# Designing a minibinder for a Pseudomonas panipatensis methyltransferase-related protein

The target is the methylated-DNA-protein-cysteine methyltransferase related protein of Pseudomonas panipatensis.

Target sequence: MCQRPSPSAPSAPDRQSQQMRREAIYLALSQVPQGFVVSYGELAALAGLGRAARLVGRILGQLPEDSRLPWHRVIAAGGRISLPLGSPSGDEQRARLRAEGVRIHNDRVDIRRHGWLSNQLS

Starting binder: SESIEDELYDVLDSLIFTLELAKRQGLVNSPEVREFVEEFKDEFEELLESTDDKSIRRAFRKAFDDILAEFFSSR

Backbone model:
Amino acid sequence: MCQRPSPSAPSAPDRQSQQMRREAIYLALSQVPQGFVVSYGELAALAGLGRAARLVGRILGQLPEDSRLPWHRVIAAGGRISLPLGSPSGDEQRARLRAEGVRIHNDRVDIRRHGWLSNQLS
Amino acid sequence: SESIEDELYDVLDSLIFTLELAKRQGLVNSPEVREFVEEFKDEFEELLESTDDKSIRRAFRKAFDDILAEFFSSR
Repeated sequence: MCQRPSPSAPSAPDRQSQQMRREAIYLALSQVPQGFVVSYGELAALAGLGRAARLVGRILGQLPEDSRLPWHRVIAAGGRISLPLGSPSGDEQRARLRAEGVRIHNDRVDIRRHGWLSNQLS
Repeated sequence: SESIEDELYDVLDSLIFTLELAKRQGLVNSPEVREFVEEFKDEFEELLESTDDKSIRRAFRKAFDDILAEFFSSR
């Protein structure tokens, strides 16, 4: 009779799973091209994740300040830019999107023109 | 397709992304962030009222409140 403890620490699956989810989100985000946007939910789907498994916004908010990943290309449903106008990051997001030729009207991105998944054709 | 749950998750993602950035910048207690949270709460409550599912409303309201407690609690 072999006395066998669990093969891994109770927190190990959470840490490994969280790191794998983070890396999947990073990879998906790196694929969003200049001039296009995705929603938080679309980014999770591109990463192969269920929405309830991890809130994407936390992963994006914890990117290093010197990250080159295009977090500015992530918007809310319907094209809504949710980072507050007048805040440093909200102003940066809008400025970077405009520099890429992204149309913003009434604080919404034109998804018909700039939505990445909607423009890939099924 | 877009469901009410998808919209609610996007609201929560927008909230936590904004608060994480505000925290990094030392702006969590700024008037701009306070105003954002109040406006976002109104939008969130309108979305919650668009569904009759009490378990969805309870779960998402708790998640919203837990996020606020994380960023605005002090010890």

All structures and binding outcomes here are computational estimates, and none has been measured.

## F17P and E70R

Relative to the template, our best design so far, would F17P with E70R be expected to raise or lower binding? Lower it sharply, most likely. In the template, Phe17 of the binder's first helix lies against the target's Tyr40, Gly57, Leu60, Gly61, Trp71 and Leu83, while Glu70 in its third helix forms a salt bridge with target Arg58. The variant cannot be placed reliably. Proline disrupts helices and arginine reverses the charge, so either could be responsible.

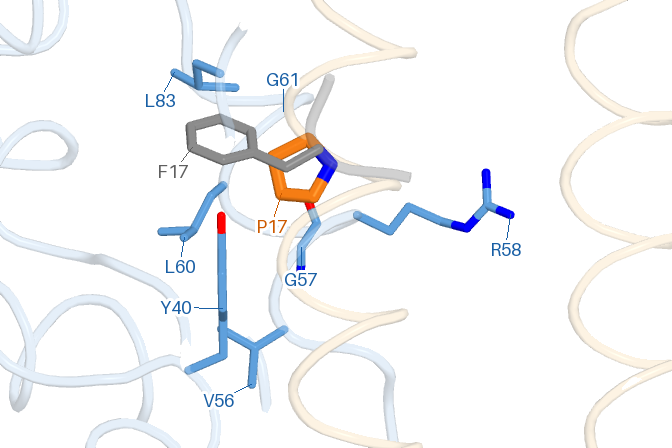
F17P laid onto the template's pose near target Tyr40, Gly57 and Leu83, with the old side chain gray, the new one orange and target residues blue. Here and below, any dashes link polar atoms that lie close in one sampled model; the description keeps to bonds found in a majority of the models.

## T18V

Is T18V an improvement over the template? No, predicted binding is on par. The binder's Thr18 touches Pro84 in a target loop, and valine touches neighboring Leu83 instead. The two side chains are similar in size, and the hydroxyl seems dispensable.

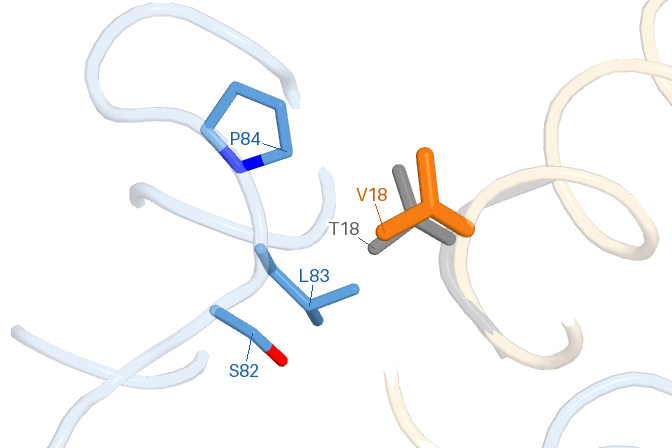
T18V beside target Ser82, Leu83 and Pro84.

## Y9E

Does Y9E weaken or strengthen the association? It strengthens it, in the prediction. Tyr9, in the binder's first helix, rests on target Arg51 and Ala52, whereas glutamate makes a salt bridge with Arg54. An acid plausibly suits this arginine-rich surface better than a ring. Binder Asp13 also gains contact with Arg54 and binder Glu7 with target Ala77, although binder Phe40 leaves target Ser82. This variant becomes the template.

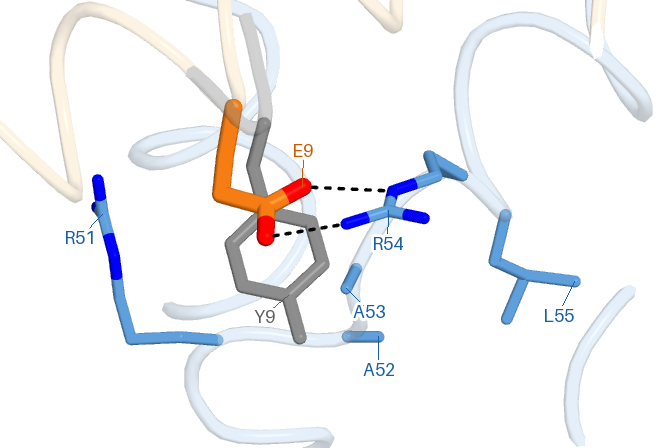
Y9E beside target Arg51, Ala52 and Arg54.

## E9D and D10E

How should we characterize E9D with D10E? As impaired binding, by prediction. The binder's new Asp9 keeps the bridge to target Arg54 and adds contact with Ala53. Next door, binder Asp10 hydrogen-bonds to target Ser39 and the backbone of Gly41 and Ala77, and packs against Tyr40, Ala76 and Ala77. Glutamate trades the Ala77 bond for one to the Tyr40 backbone and loses Ala76. Both charges are preserved, which suggests a problem of geometry.

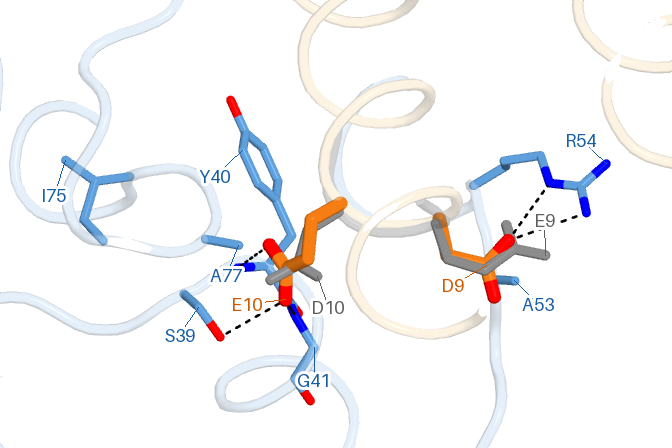
E9D and D10E near target Ser39, Tyr40, Arg54 and Ala77.

## D10E

Would D10E alone be expected to raise or lower binding? Lower it, most likely, so E9D is not needed to explain the previous loss. The binder's Glu10 keeps aspartate's hydrogen-bond partners but loses target Ala76, and binder Glu7 parts from target Ala77. The extra methylene probably fits poorly between these target loops.

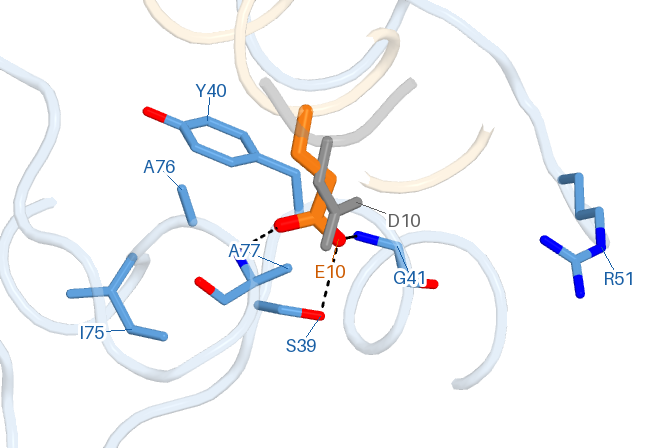
D10E among target Ser39, Tyr40, Gly41, Ala76 and Ala77.

## R24L

Does R24L improve on the template? No, it is a predicted step backward. Arg24, late in the binder's first helix, hydrogen-bonds to the backbone of target Leu63. Leucine only grazes target Gly61, and appears to lack both the reach and the donor groups needed here.

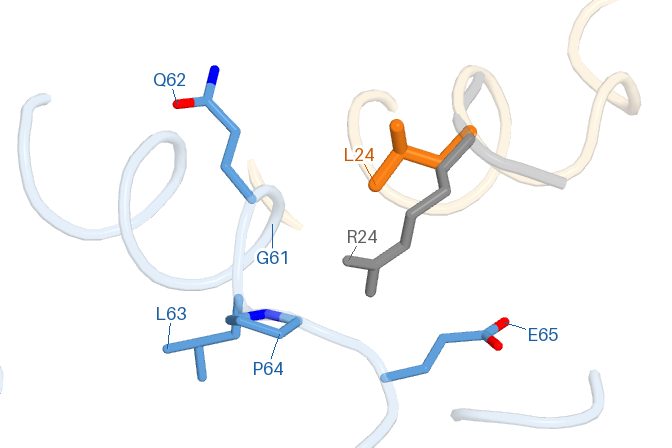
R24L near target Gly61, Gln62 and Leu63.

## S14E and E20I

Do S14E and E20I together weaken or strengthen the association? They are predicted to weaken it greatly. Like the serine it replaces, binder Glu14 touches target Tyr40 and hydrogen-bonds to Ser82, and it adds a bond to that residue's backbone. Binder Ile20 still lies against target Arg58 and Gly61, but gives up glutamate's salt bridge to Arg58. The lost charge pair or crowding at position 14 could each contribute.

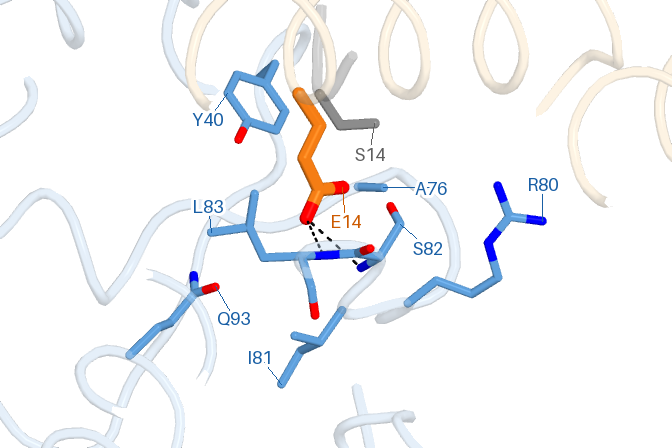
S14E near target Tyr40, Arg80 and Ser82.

## R24I

What is the outcome of R24I? Binding is expected to be impaired. Isoleucine at binder position 24 merely brushes target Gly61 and Gln62, and the bond to the Leu63 backbone is gone. Together with the leucine result, this suggests that hydrophobic bulk cannot replace arginine's hydrogen bond.

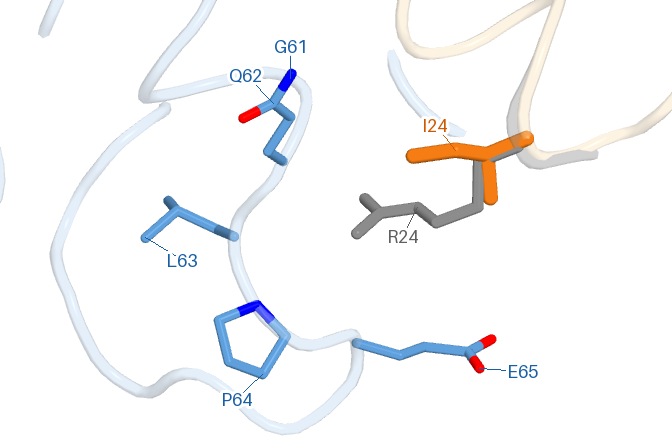
R24I near target Gly61, Gln62 and Leu63.

## D10N

Should we expect D10N to raise or lower binding? Lower it, most likely. The binder's Asn10 still touches target Tyr40 and bonds to the Ala77 backbone, but loses the hydrogen bonds to Ser39 and Gly41 and the contact with Ala76. Glutamate keeps the charge and asparagine keeps the size, yet both fall short, so the site seems to require both properties.

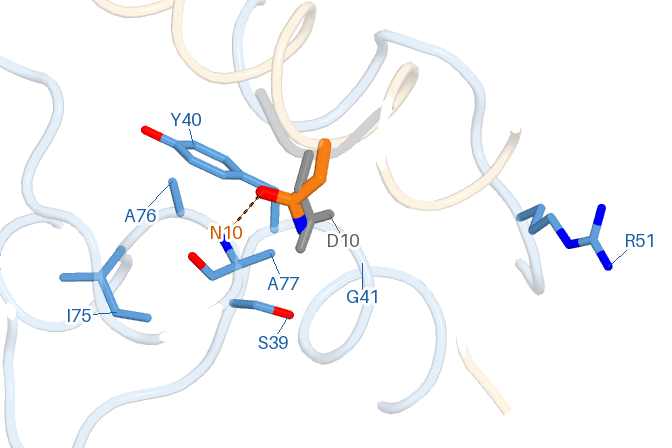
D10N among target Ser39, Tyr40, Gly41 and Ala77.

## D13L

Is D13L an improvement? No, the prediction is a large step backward. Asp13, midway along the binder's first helix, hydrogen-bonds to the backbone of target Arg54, Val56 and Gly57. Leucine still touches target Tyr40 and Arg54 but makes none of those bonds. Its branched bulk may be hard to accommodate so close to the target's main chain.

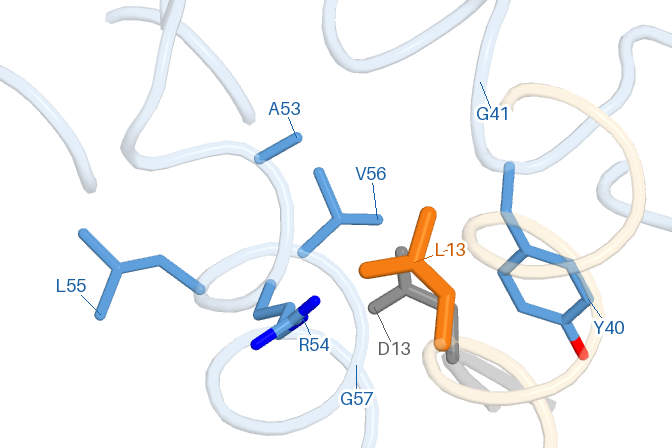
D13L beside target Tyr40, Arg54, Val56 and Gly57.

## D13Q

Does D13Q weaken or strengthen the association? It weakens it in the model, though less than leucine does. The binder's Gln13 keeps backbone hydrogen bonds to target Val56 and Gly57 and swaps the one to Arg54 for Ala53. Hydrogen bonding alone is apparently not enough, and the longer side chain may be the difficulty.

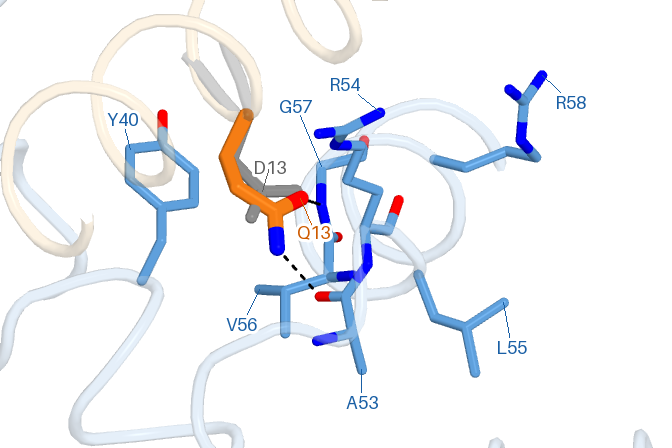
D13Q beside target Ala53, Arg54, Val56 and Gly57.

## E20P and F60L

How would we describe E20P with F60L? As severely impaired binding, by prediction. In the template, binder Glu20 pairs with target Arg58, while Phe60 in the binder's third helix hardly reaches target Arg54. No dependable complex emerges for the variant. Proline removes the charge and may bend the contact helix, but an effect of F60L on the binder's fold cannot be excluded.

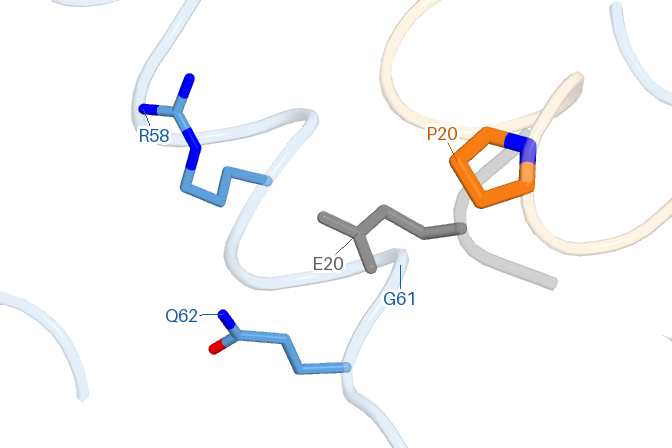
E20P near target Arg58, Gly61 and Gln62.

## D6G

Would D6G be expected to raise or lower binding? Neither; it would likely leave binding about the same. Asp6, early in the binder's first helix, forms a salt bridge with target Arg51, and glycine makes no lasting contact. This peripheral charge pair seems to contribute little. The template keeps Asp6.

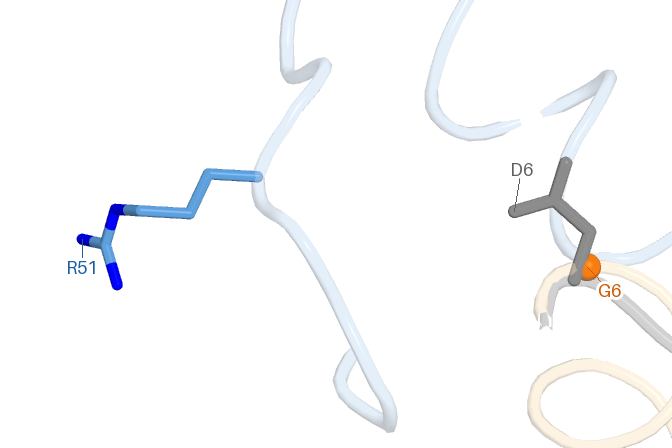
D6G near target Arg51.

## D13Y and I16M

Is the variant with D13Y and I16M an improvement? No, it is predicted to be far worse. The template's Asp13 sits against the target backbone, and its Ile16 lies on target Arg54 and Arg58. With both replaced, the binder's placement becomes uncertain. A tyrosine too large for position 13 would fit the leucine and glutamine results, though methionine's share is unknown.

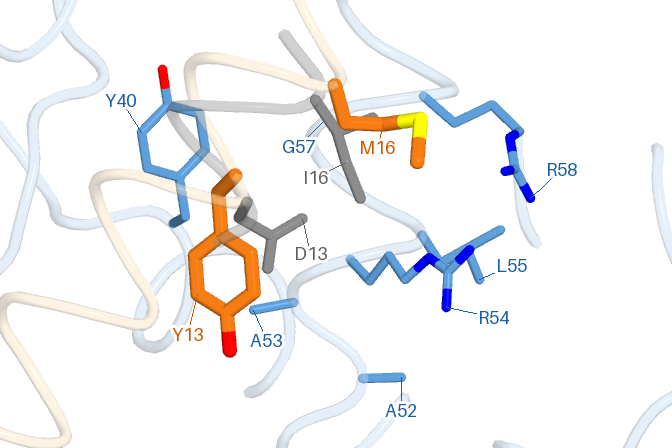
D13Y and I16M near target Tyr40, Arg54, Gly57 and Arg58.

## F17R and E70F

Do F17R and E70F weaken or strengthen the association? They are expected to weaken it drastically. Again no trustworthy pose is found. Arginine would bring a charge into the largely nonpolar patch that binder Phe17 covers, and phenylalanine cannot replace binder Glu70's salt bridge to target Arg58. These positions change together both times, so their effects cannot be separated.

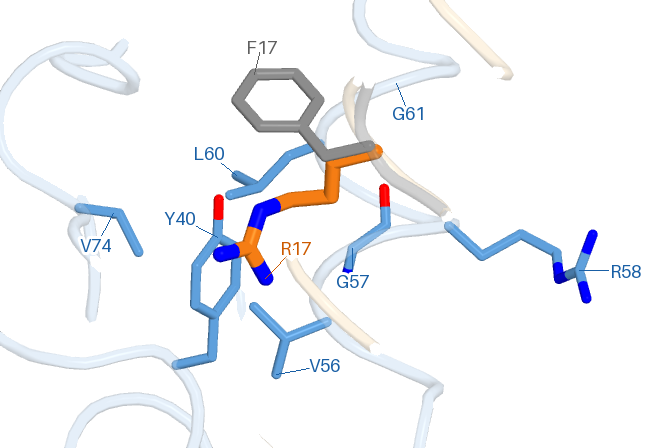
F17R laid onto the template's pose near target Tyr40, Gly57, Arg58 and Leu60.

## T18V and E20I

What do T18V and E20I do together? They impair predicted binding. Binder Val18 touches target Leu83 as well as Pro84, while binder Ile20 keeps its packing but again forfeits the bridge to target Arg58. Since T18V made little difference on the earlier template, the missing acid is the likelier cause, although E20I is never tested alone.

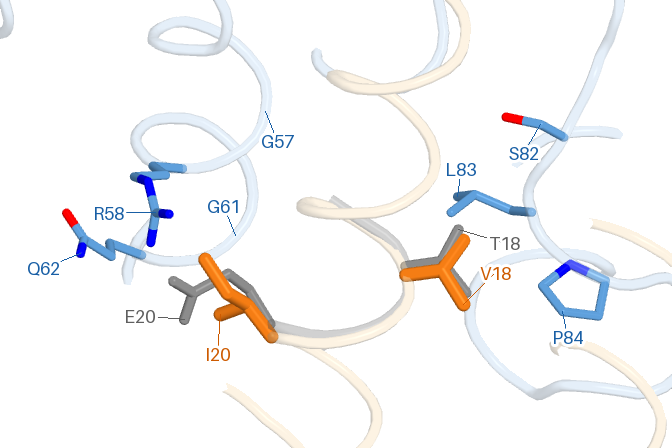
T18V and E20I near target Arg58, Gly61, Leu83 and Pro84.

## D13A and L21I

Would D13A with L21I be expected to raise or lower binding? Raise it, most likely. Binder Ala13 gives up aspartate's backbone hydrogen bonds and rests against target Tyr40 and Ala53. Binder Ile21 keeps leucine's contact with target Gly61 but loses Leu83, and binder Arg24 gains a bond to the Gly61 backbone.

These contacts do not readily explain the gain. A small residue at 13 may let the helix settle without burying a charge, consistent with the poor showing of larger ones, but neither change can take the credit alone. Both are carried forward.

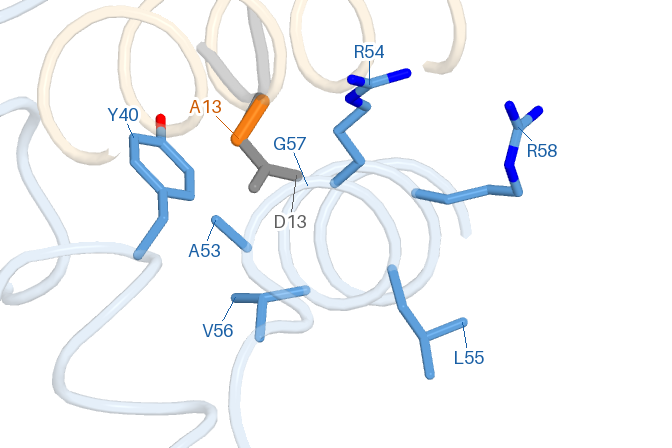
D13A beside target Tyr40, Ala53, Arg54 and Gly57.

## What this target wants

The best design overall carries Y9E, D13A and L21I. It is predicted to bind far better than the starting design, with a confidently modelled interface.

Final binder: SESIEDELEDVLASLIFTLEIAKRQGLVNSPEVREFVEEFKDEFEELLESTDDKSIRRAFRKAFDDILAEFFSSR

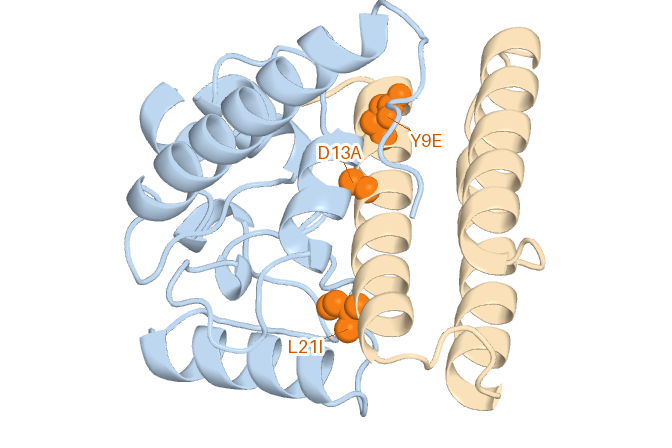
The final complex, with the target pale blue, the binder pale orange and side chains that differ from the start as orange spheres.

The binder's first helix carries most of the interface. The predictions favor aspartate at its position 10, a short acid that fits by the target's Gly41 and Ala77. At 13 they favor a small side chain, with alanine doing best in company with Ile21. They support keeping aromatic Phe17 against target Tyr40, Gly57, Leu60, Gly61 and Leu83, though it is only ever changed alongside Glu70.

Around this center, the predictions favor acids facing the target's arginines: Glu9 for Arg54, and probably Glu20 and Glu70 for Arg58. Binder position 24 suits a long hydrogen-bond donor such as arginine, which reaches the target backbone at Gly61 and Leu63. Binder positions 6 and 18 tolerate the changes tried.

The models argue against lengthening or neutralizing the binder's Asp10, enlarging position 13, or putting a branched hydrophobic residue at 24. Proline in the contact helix and loss of the acids facing target Arg58 also look best avoided, though that evidence comes only from paired changes.